Shaping a nanobody against the Oskar OST-HTH domain

An arginine stands on a strand of the OST-type HTH domain of Oskar, a maternal effect protein of Drosophila melanogaster. Its long side chain ends in a flat, positively charged group that can pair with acids, donate hydrogen bonds or lie against aromatic rings. A lysine and a glycine precede it, and nearby helices add a mixture of polar, charged and nonpolar side chains.

The target sequence is: EYPDIDSEVRAILLSHAQNGITISSIKSEYRKLTGNPFPLHDNVTDFLLTIPNVTAECSESGKRIFNLKA

The binder begins as this nanobody: QVQLVESGGGLVQPGGSLRLSCAASGFTFSKDWMNWVRQPPGKGLEWVSGIGSSGGITTYADSVEGRFTIIRDNDKKMVYLQMTSLKTEDTAVYYCAREVYDDESDDYVFADVEGQGTQVTVSS

Computed backbone of the complex, before any changes:
Amino acid sequence: EYPDIDSEVRAILLSHAQNGITISSIKSEYRKLTGNPFPLHDNVTDFLLTIPNVTAECSESGKRIFNLKA
Amino acid sequence: QVQLVESGGGLVQPGGSLRLSCAASGFTFSKDWMNWVRQPPGKGLEWVSGIGSSGGITTYADSVEGRFTIIRDNDKKMVYLQMTSLKTEDTAVYYCAREVYDDESDDYVFADVEGQGTQVTVSS
Repeated sequence: EYPDIDSEVRAILLSHAQNGITISSIKSEYRKLTGNPFPLHDNVTDFLLTIPNVTAECSESGKRIFNLKA
Repeated sequence: QVQLVESGGGLVQPGGSLRLSCAASGFTFSKDWMNWVRQPPGKGLEWVSGIGSSGGITTYADSVEGRFTIIRDNDKKMVYLQMTSLKTEDTAVYYCAREVYDDESDDYVFADVEGQGTQVTVSS
């Protein structure tokens, strides 16, 4: 039901590589990109970190920031 | 009545090792990402490491990657931070913190630091 979610998320991360991106922004960008709501509601951080070269650090405001490591 | 109780800190020399423990209660431990944060003397909180709900996925700040290992035991409701190759810059009070979903921001955020922390001092 959610084909190529990895590919769509990777495209989003690439477009935000300068500063990284939060989950809320990934969900918003996914909807813009695919026309569908982001399909995962649980364990989203776990899923994102299964995508090769994805990192997750915390911003000074305490939000999880996802990026692609060079 | 969430409780996080940190322990295992102490005084070590540079290059030494310590293992910190965090005992958790009052929430559904097995569903949340857990993190270690630290507060160096006179500074704000700095994120150190995080571990996924199953324990199979871990993340580290660049400053500690390769030296620290985060581990969790969901049966005992414990999180650990194995620290090796300690440096004077690692001197801080270490706290564990849970990562919670915030409905308003639609993001995961760290809950307020809730324990007293455990002091790690690395000094020659």

Residues are numbered sequentially along each chain, without an antibody numbering scheme. All structures and binding outcomes here are computed predictions, not measurements. Each variant is made from the best design so far, called the baseline, and compared with it. The starting nanobody has no reliable placement on the target, so its contacts are unknown.

Q: What happens with lysine in place of the binder's Ser53, in the CDR2 loop, and tyrosine in place of Phe110, in CDR3?

A: Predicted affinity is lower, and the placement remains uncertain. The added charge and the added hydroxyl cannot be judged separately.

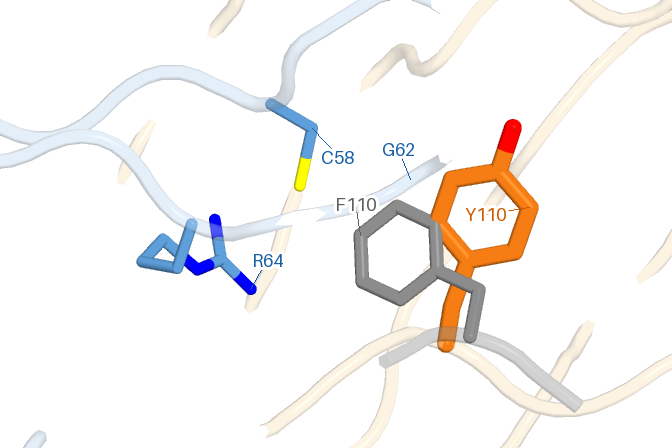
Tyrosine in place of Phe110, with the old side chain gray, the new one orange, and target residues Cys58, Gly62 and Arg64 blue. Throughout, dashed lines are the polar contacts of just the one model drawn; the text follows the consensus of the predictions, so the two can differ.

Q: How does the binder fare with phenylalanine in place of Trp33, in CDR1, and serine in place of Ile57, in CDR2?

A: This variant is inferior by the score. Both side chains shrink, but without a dependable pose the loss cannot be traced to either.

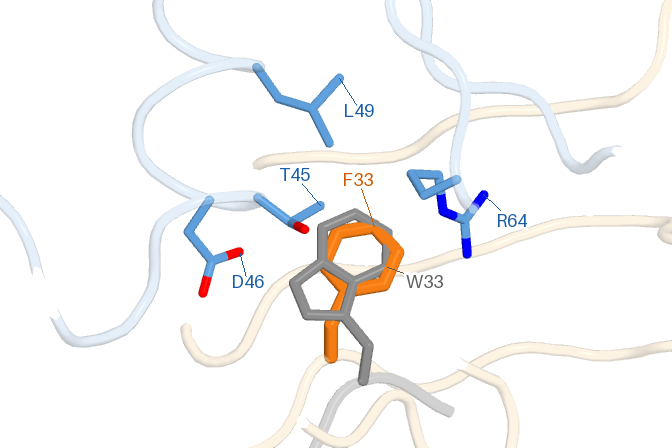
Phenylalanine in place of Trp33, with target Thr45, Asp46, Leu49 and Arg64.

Q: What about phenylalanine in place of Trp33 on its own?

A: It is expected to reduce affinity. No contacts can be trusted, but the result suggests that tryptophan's larger ring system or its NH donor matters. Serine at 57 remains unjudged.

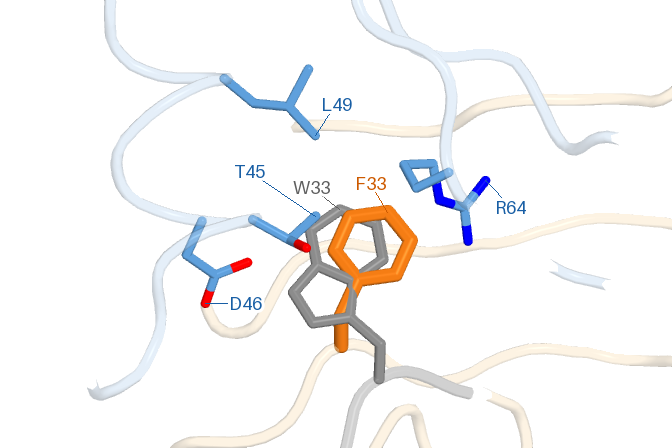
The lone substitution of phenylalanine for Trp33, with target Thr45, Asp46, Leu49 and Arg64.

Q: The binder's Thr59 lies on the strand leaving CDR2. What does tryptophan do in its place?

A: The variant is less likely to bind, by the model, and finds no settled position. A bulky ring may be a poor replacement for a small polar side chain here.

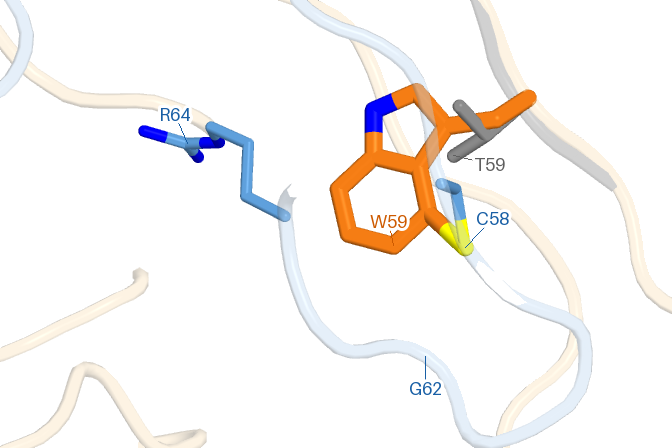
Tryptophan in place of Thr59, with the old binder overlaid on the new pose and target Cys58, Gly62 and Arg64.

Q: What follows from arginine in place of Ile57, together with tryptophan in place of Glu99 at the start of CDR3?

A: Predicted affinity drops. Both substitutions add bulk and make the binder less negative, but there is no trustworthy interface to explain the result.

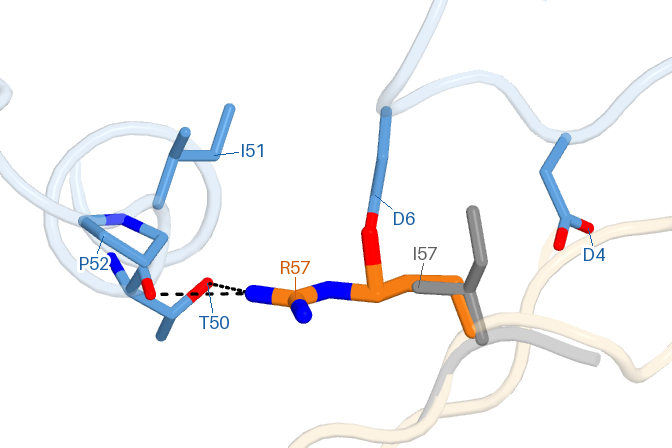
Arginine in place of Ile57, with the old binder overlaid on the new pose and target Asp4, Asp6, Thr50, Ile51 and Pro52.

Q: Within CDR3, what is the effect of glutamate in place of Asp103 and alanine in place of Phe110?

A: The pair is inferior by the score, with the pose still unresolved. Removing a ring is more drastic than lengthening an acid, though either could be responsible.

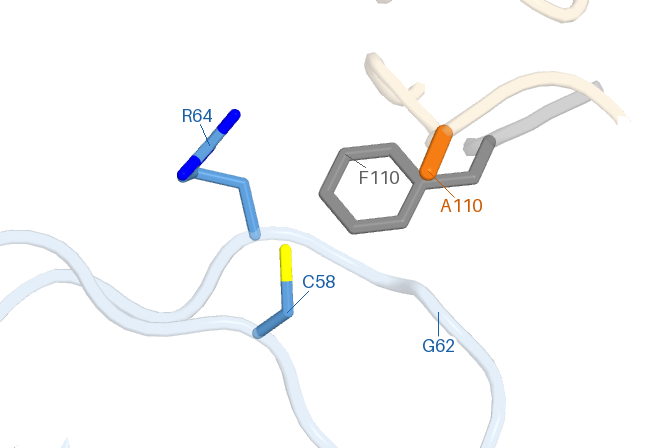
Alanine in place of Phe110, with target Cys58, Gly62 and Arg64.

Q: Leucine in place of Ser53 makes CDR2 more hydrophobic. How does that compare?

A: Predicted affinity is about the same, and the docking stays uncertain. The baseline keeps its serine.

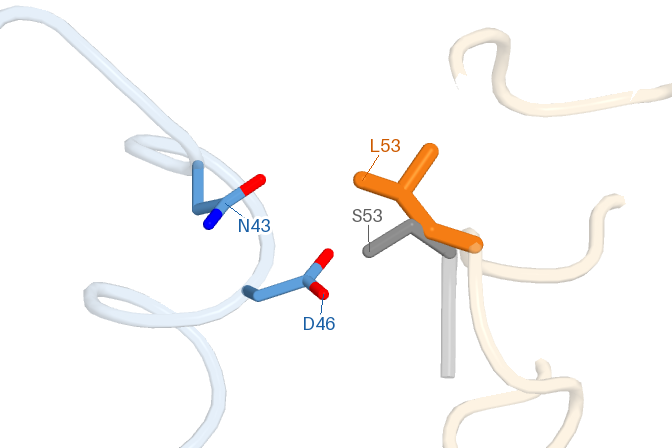
Leucine in place of Ser53, with target Asn43 and Asp46.

Q: What if the binder has glutamate in place of Trp33 and, in CDR3, phenylalanine in place of Asp106?

A: The variant is less likely to bind, by the model, and has no clear pose. This fits a preference for tryptophan at 33, although losing the acid at 106 may also contribute.

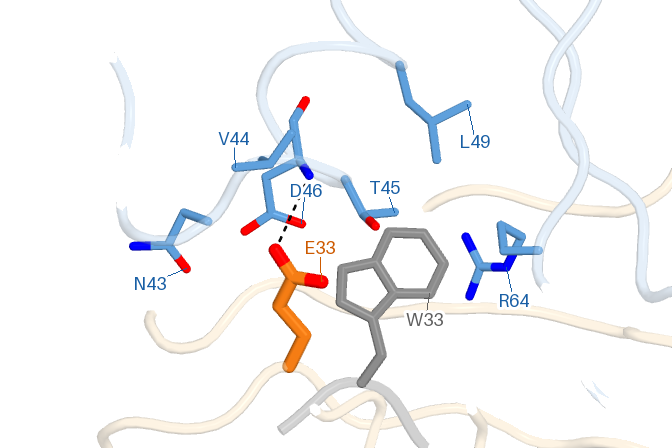
Glutamate in place of Trp33, with target residues including Thr45, Asp46, Leu49 and Arg64.

Q: How about methionine in place of Ile57 and aspartate in place of Val109, in CDR3?

A: Together they are expected to reduce affinity. One adds flexibility and the other charge, and no reliable contacts distinguish their effects.

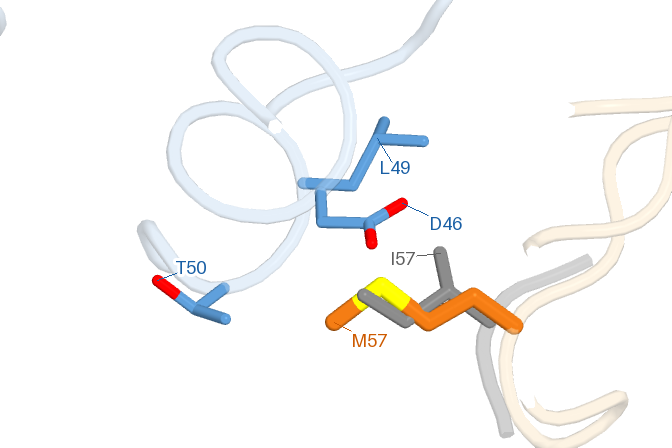
Methionine in place of Ile57, with target Asp46, Leu49 and Thr50.

Q: Arginine in place of Gly52 puts a long, charged side chain where CDR2 has none. What results?

A: The variant is level with the baseline by the score and is not kept. The new charge does not settle the binder on the target.

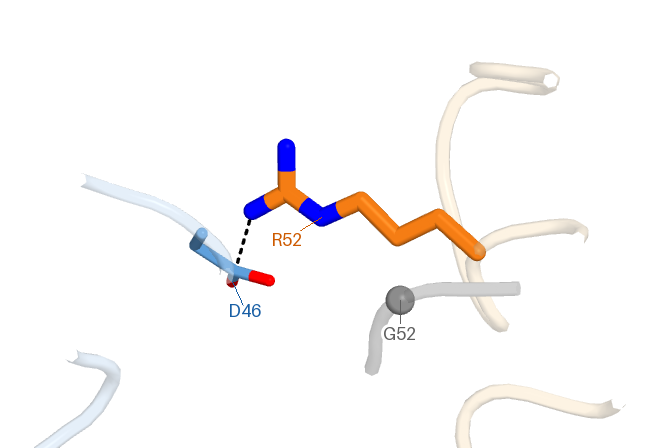
Arginine in place of Gly52, with target Asp46.

Q: Glutamate in place of Ser105 and asparagine in place of Asp107 shift a negative charge along CDR3. How does the model respond?

A: Predicted affinity is essentially unchanged, and the starting design remains the baseline. With neither design firmly placed, this says little about either position.

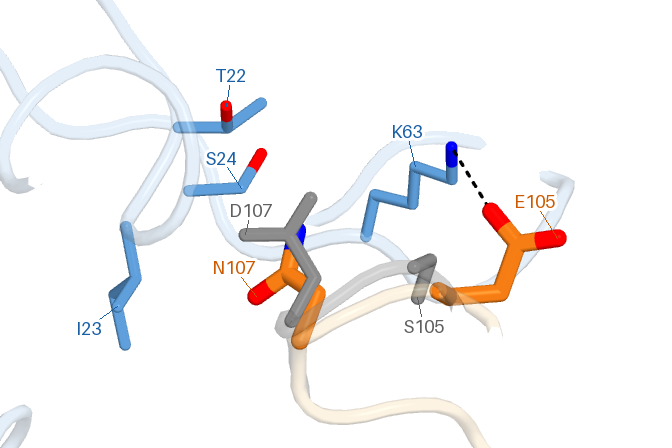
Asparagine in place of Asp107 and glutamate in place of Ser105, with target Thr22, Ile23, Ser24 and Lys63.

Q: What does serine in place of Val109 do, with the rest of CDR3 untouched?

A: It is expected to enhance affinity, and this variant becomes the baseline. A credible pose appears, with Ser109 resting against the target's Gly62 and Lys63. A small, neutral, polar residue may fit beside this strand more easily than branched, nonpolar valine.

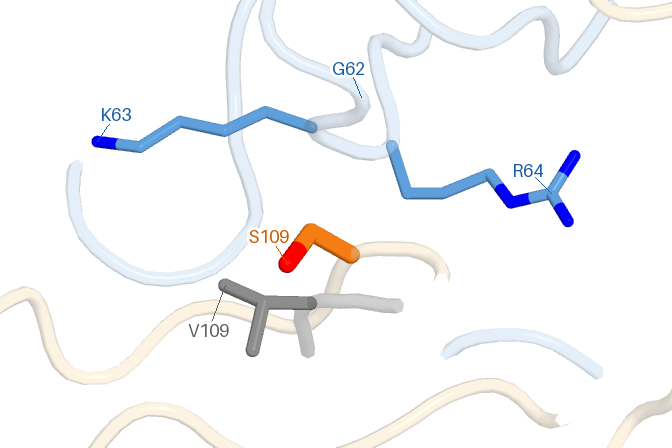
Serine in place of Val109, with target Gly62, Lys63 and Arg64.

Q: The binder's Ser54, in CDR2, has no consistent target contact. Its Phe110 lies against the target's Cys58 and Gly62, with a backbone-to-backbone hydrogen bond to the latter. What comes of aspartate in place of Ser54 and leucine in place of Phe110?

A: The variant is superior by the score, and both substitutions carry forward. Leu110 keeps the same contacts, Asp54 finds no regular partner, and the binder's Thr59 loses a hydrogen bond to the backbone of target Ala56. Leucine evidently can do the ring's packing, but the contacts do not explain the gain.

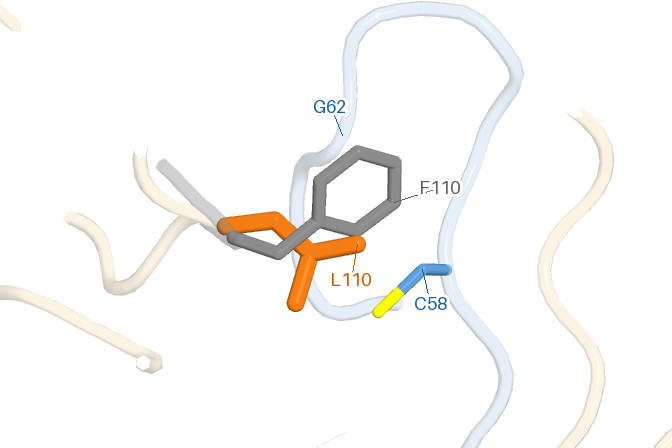
Leucine in place of Phe110, with target Cys58 and Gly62.

Q: Asp32, in CDR1, makes no lasting contact, while Ile57 touches the target's Asp46 and Leu49. What happens with histidine in place of Asp32 and phenylalanine in place of Ile57?

A: Predicted affinity is higher, and both join the baseline. Phe57 keeps those helix contacts and reaches target Thr50 too. The binder's Trp33 now leans on target Arg64, and Thr59 sits against target Ala56 with its hydrogen bond restored. The broader interface may account for the gain, though neither substitution can take sole credit.

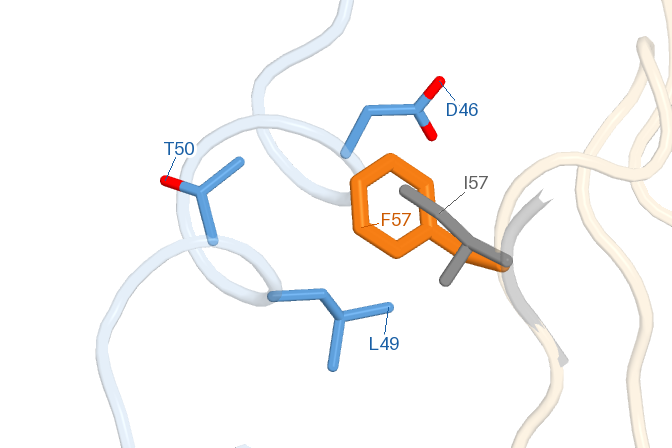
Phenylalanine in place of Ile57, with target Asp46, Leu49 and Thr50.

Q: Gly56, in CDR2, has no regular partner on the target. What is the effect of aspartate in its place?

A: Predicted affinity is far lower, and the pose is no longer reliable. Glycine allows backbone angles that other residues adopt poorly, so aspartate may distort the CDR2 turn. Another negative charge near the binder's Asp54 could also be unfavorable.

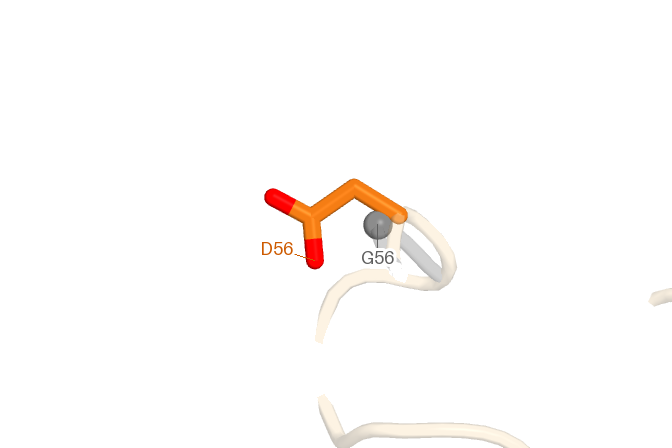
Aspartate in place of Gly56, with the old binder overlaid on the new pose and no target residue near enough to draw.

Q: Phe57 touches the target's Asp46, Leu49 and Thr50, and Ser109 touches its Lys63. What follows from restoring isoleucine in place of Phe57 and valine in place of Ser109?

A: The variant is inferior by the score, so the baseline stands. Val109 still meets Lys63, but Ile57 misses Thr50, and Thr59 loses its hold on target Ala56. Elsewhere, binder Asp62 gains a salt bridge to target Lys69, and the backbone of binder Ser105 bonds to target Ser24. These additions apparently do not offset the cost of the paired reversions.

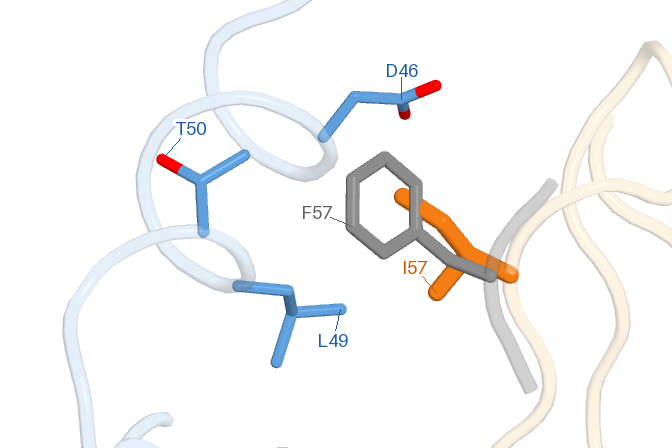
Isoleucine in place of Phe57, with target Asp46, Leu49 and Thr50.

Q: With the baseline's ring still against target Asp46, Leu49 and Thr50, what does serine in place of Phe57 do?

A: The variant is more likely to bind, by the model, and becomes the baseline. Ser57 trades the ring's packing for a hydrogen bond to Asp46. Binder Trp33 now also presses against Asp46, and the Ser105 backbone bonds to target Ser24. A hydroxyl probably suits the acid better than a hydrocarbon does, and may leave tryptophan more room. The earlier loss with serine here plausibly comes from the accompanying phenylalanine at 33, which is unfavorable alone.

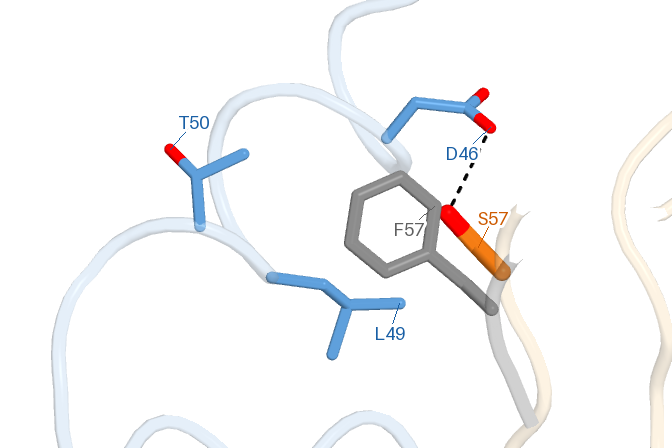
Serine in place of Phe57, with target Asp46, Leu49 and Thr50.

Q: Trp33 nestles among the target's Thr45, Asp46, Leu49 and Arg64 and hydrogen-bonds to Asp46. Thr59 touches target Ala56 and bonds to its backbone. How does the binder fare with phenylalanine in place of Trp33 and tyrosine in place of Thr59?

A: The pair is expected to reduce affinity sharply, and no dependable pose remains. Phenylalanine lacks the NH that tryptophan offers Asp46, while tyrosine probably holds its hydroxyl too far out to mimic threonine. Their separate shares of the loss are unknown.

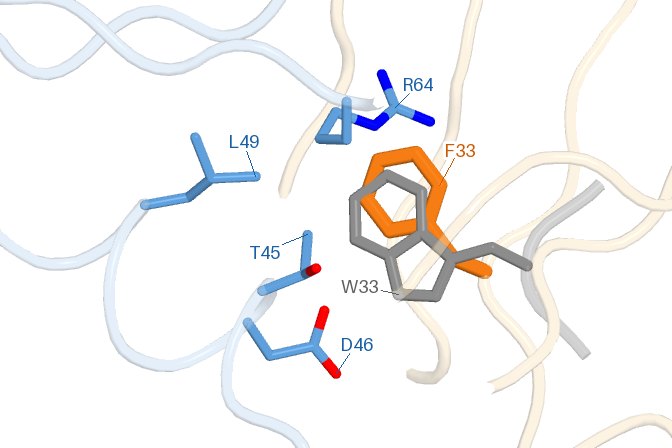
Phenylalanine in place of Trp33, shown with target Thr45, Asp46, Leu49 and Arg64.

Q: Asp107 touches and hydrogen-bonds to the target's Thr22 and Ser24, bonds to the backbone of Ile23 and Ser24, and forms a salt bridge with Lys63. Thr59 still holds target Ala56. What about phenylalanine in place of Thr59 and leucine in place of Asp107?

A: The variant is far less likely to bind, by the model, and its placement becomes uncertain. Neither new side chain can form hydrogen bonds. Aspartate suits the exposed backbone NH groups at the start of a helix, so its removal is probably costly, but the ring at 59 could hurt as well.

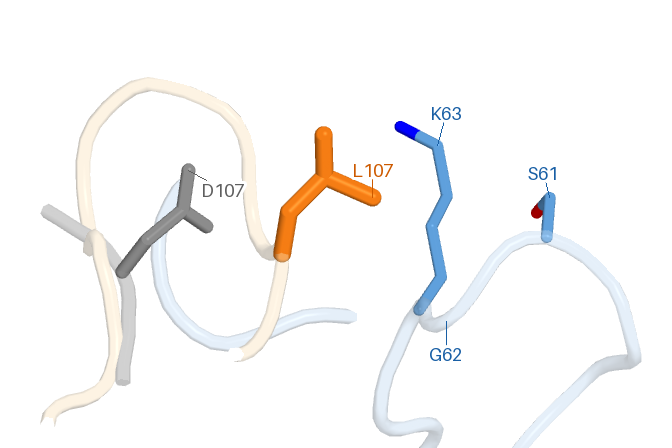
Leucine in place of Asp107, with the old binder overlaid on the new pose and target Ser61, Gly62 and Lys63.

The best design overall carries His32, Asp54, Ser57, Ser109 and Leu110. It is far superior to the start by the score, although confidence in its predicted interface is only moderate.

Its sequence is: QVQLVESGGGLVQPGGSLRLSCAASGFTFSKHWMNWVRQPPGKGLEWVSGIGSDGGSTTYADSVEGRFTIIRDNDKKMVYLQMTSLKTEDTAVYYCAREVYDDESDDYSLADVEGQGTQVTVSS

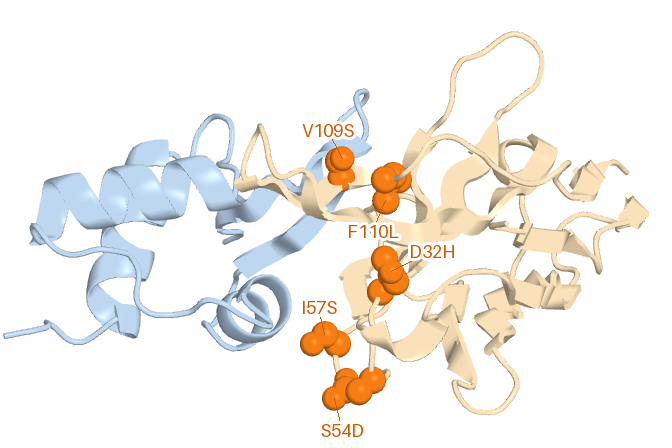
The whole final complex, with the target pale blue, the binder pale orange and the side chains that differ from the start as orange spheres.

The predictions favor a binder that surrounds the target's Arg64. Here Trp33 lies against it, Glu99 pairs with its charge, Asn35 hydrogen-bonds to it, and Tyr108 joins it backbone to backbone. At the target's Asp46, they favor tryptophan at binder position 33 with a small hydroxyl side chain at 57. Threonine at 59 suits the backbone of target Ala56, while framework Trp47 covers target Glu57 and Cys58.

In CDR3, the modelled interface uses aspartate at 107 for the target's Thr22 to Ser24 and Lys63, and an acid at 106 for its Lys27. Serine is preferred to valine at 109, and leucine at 110 supplies enough nonpolar surface for target Cys58 and Gly62. Binder Asp54 and Asp62 sit near the target acids Asp46 and Glu57, respectively, so those charges are not clearly worth copying.

The predictions argue against replacing Trp33, putting an aromatic ring at 59 or exchanging Gly56 for aspartate. Less directly, they also discourage a hydrophobic residue at 107, where the target offers hydrogen-bond donors and a positive charge.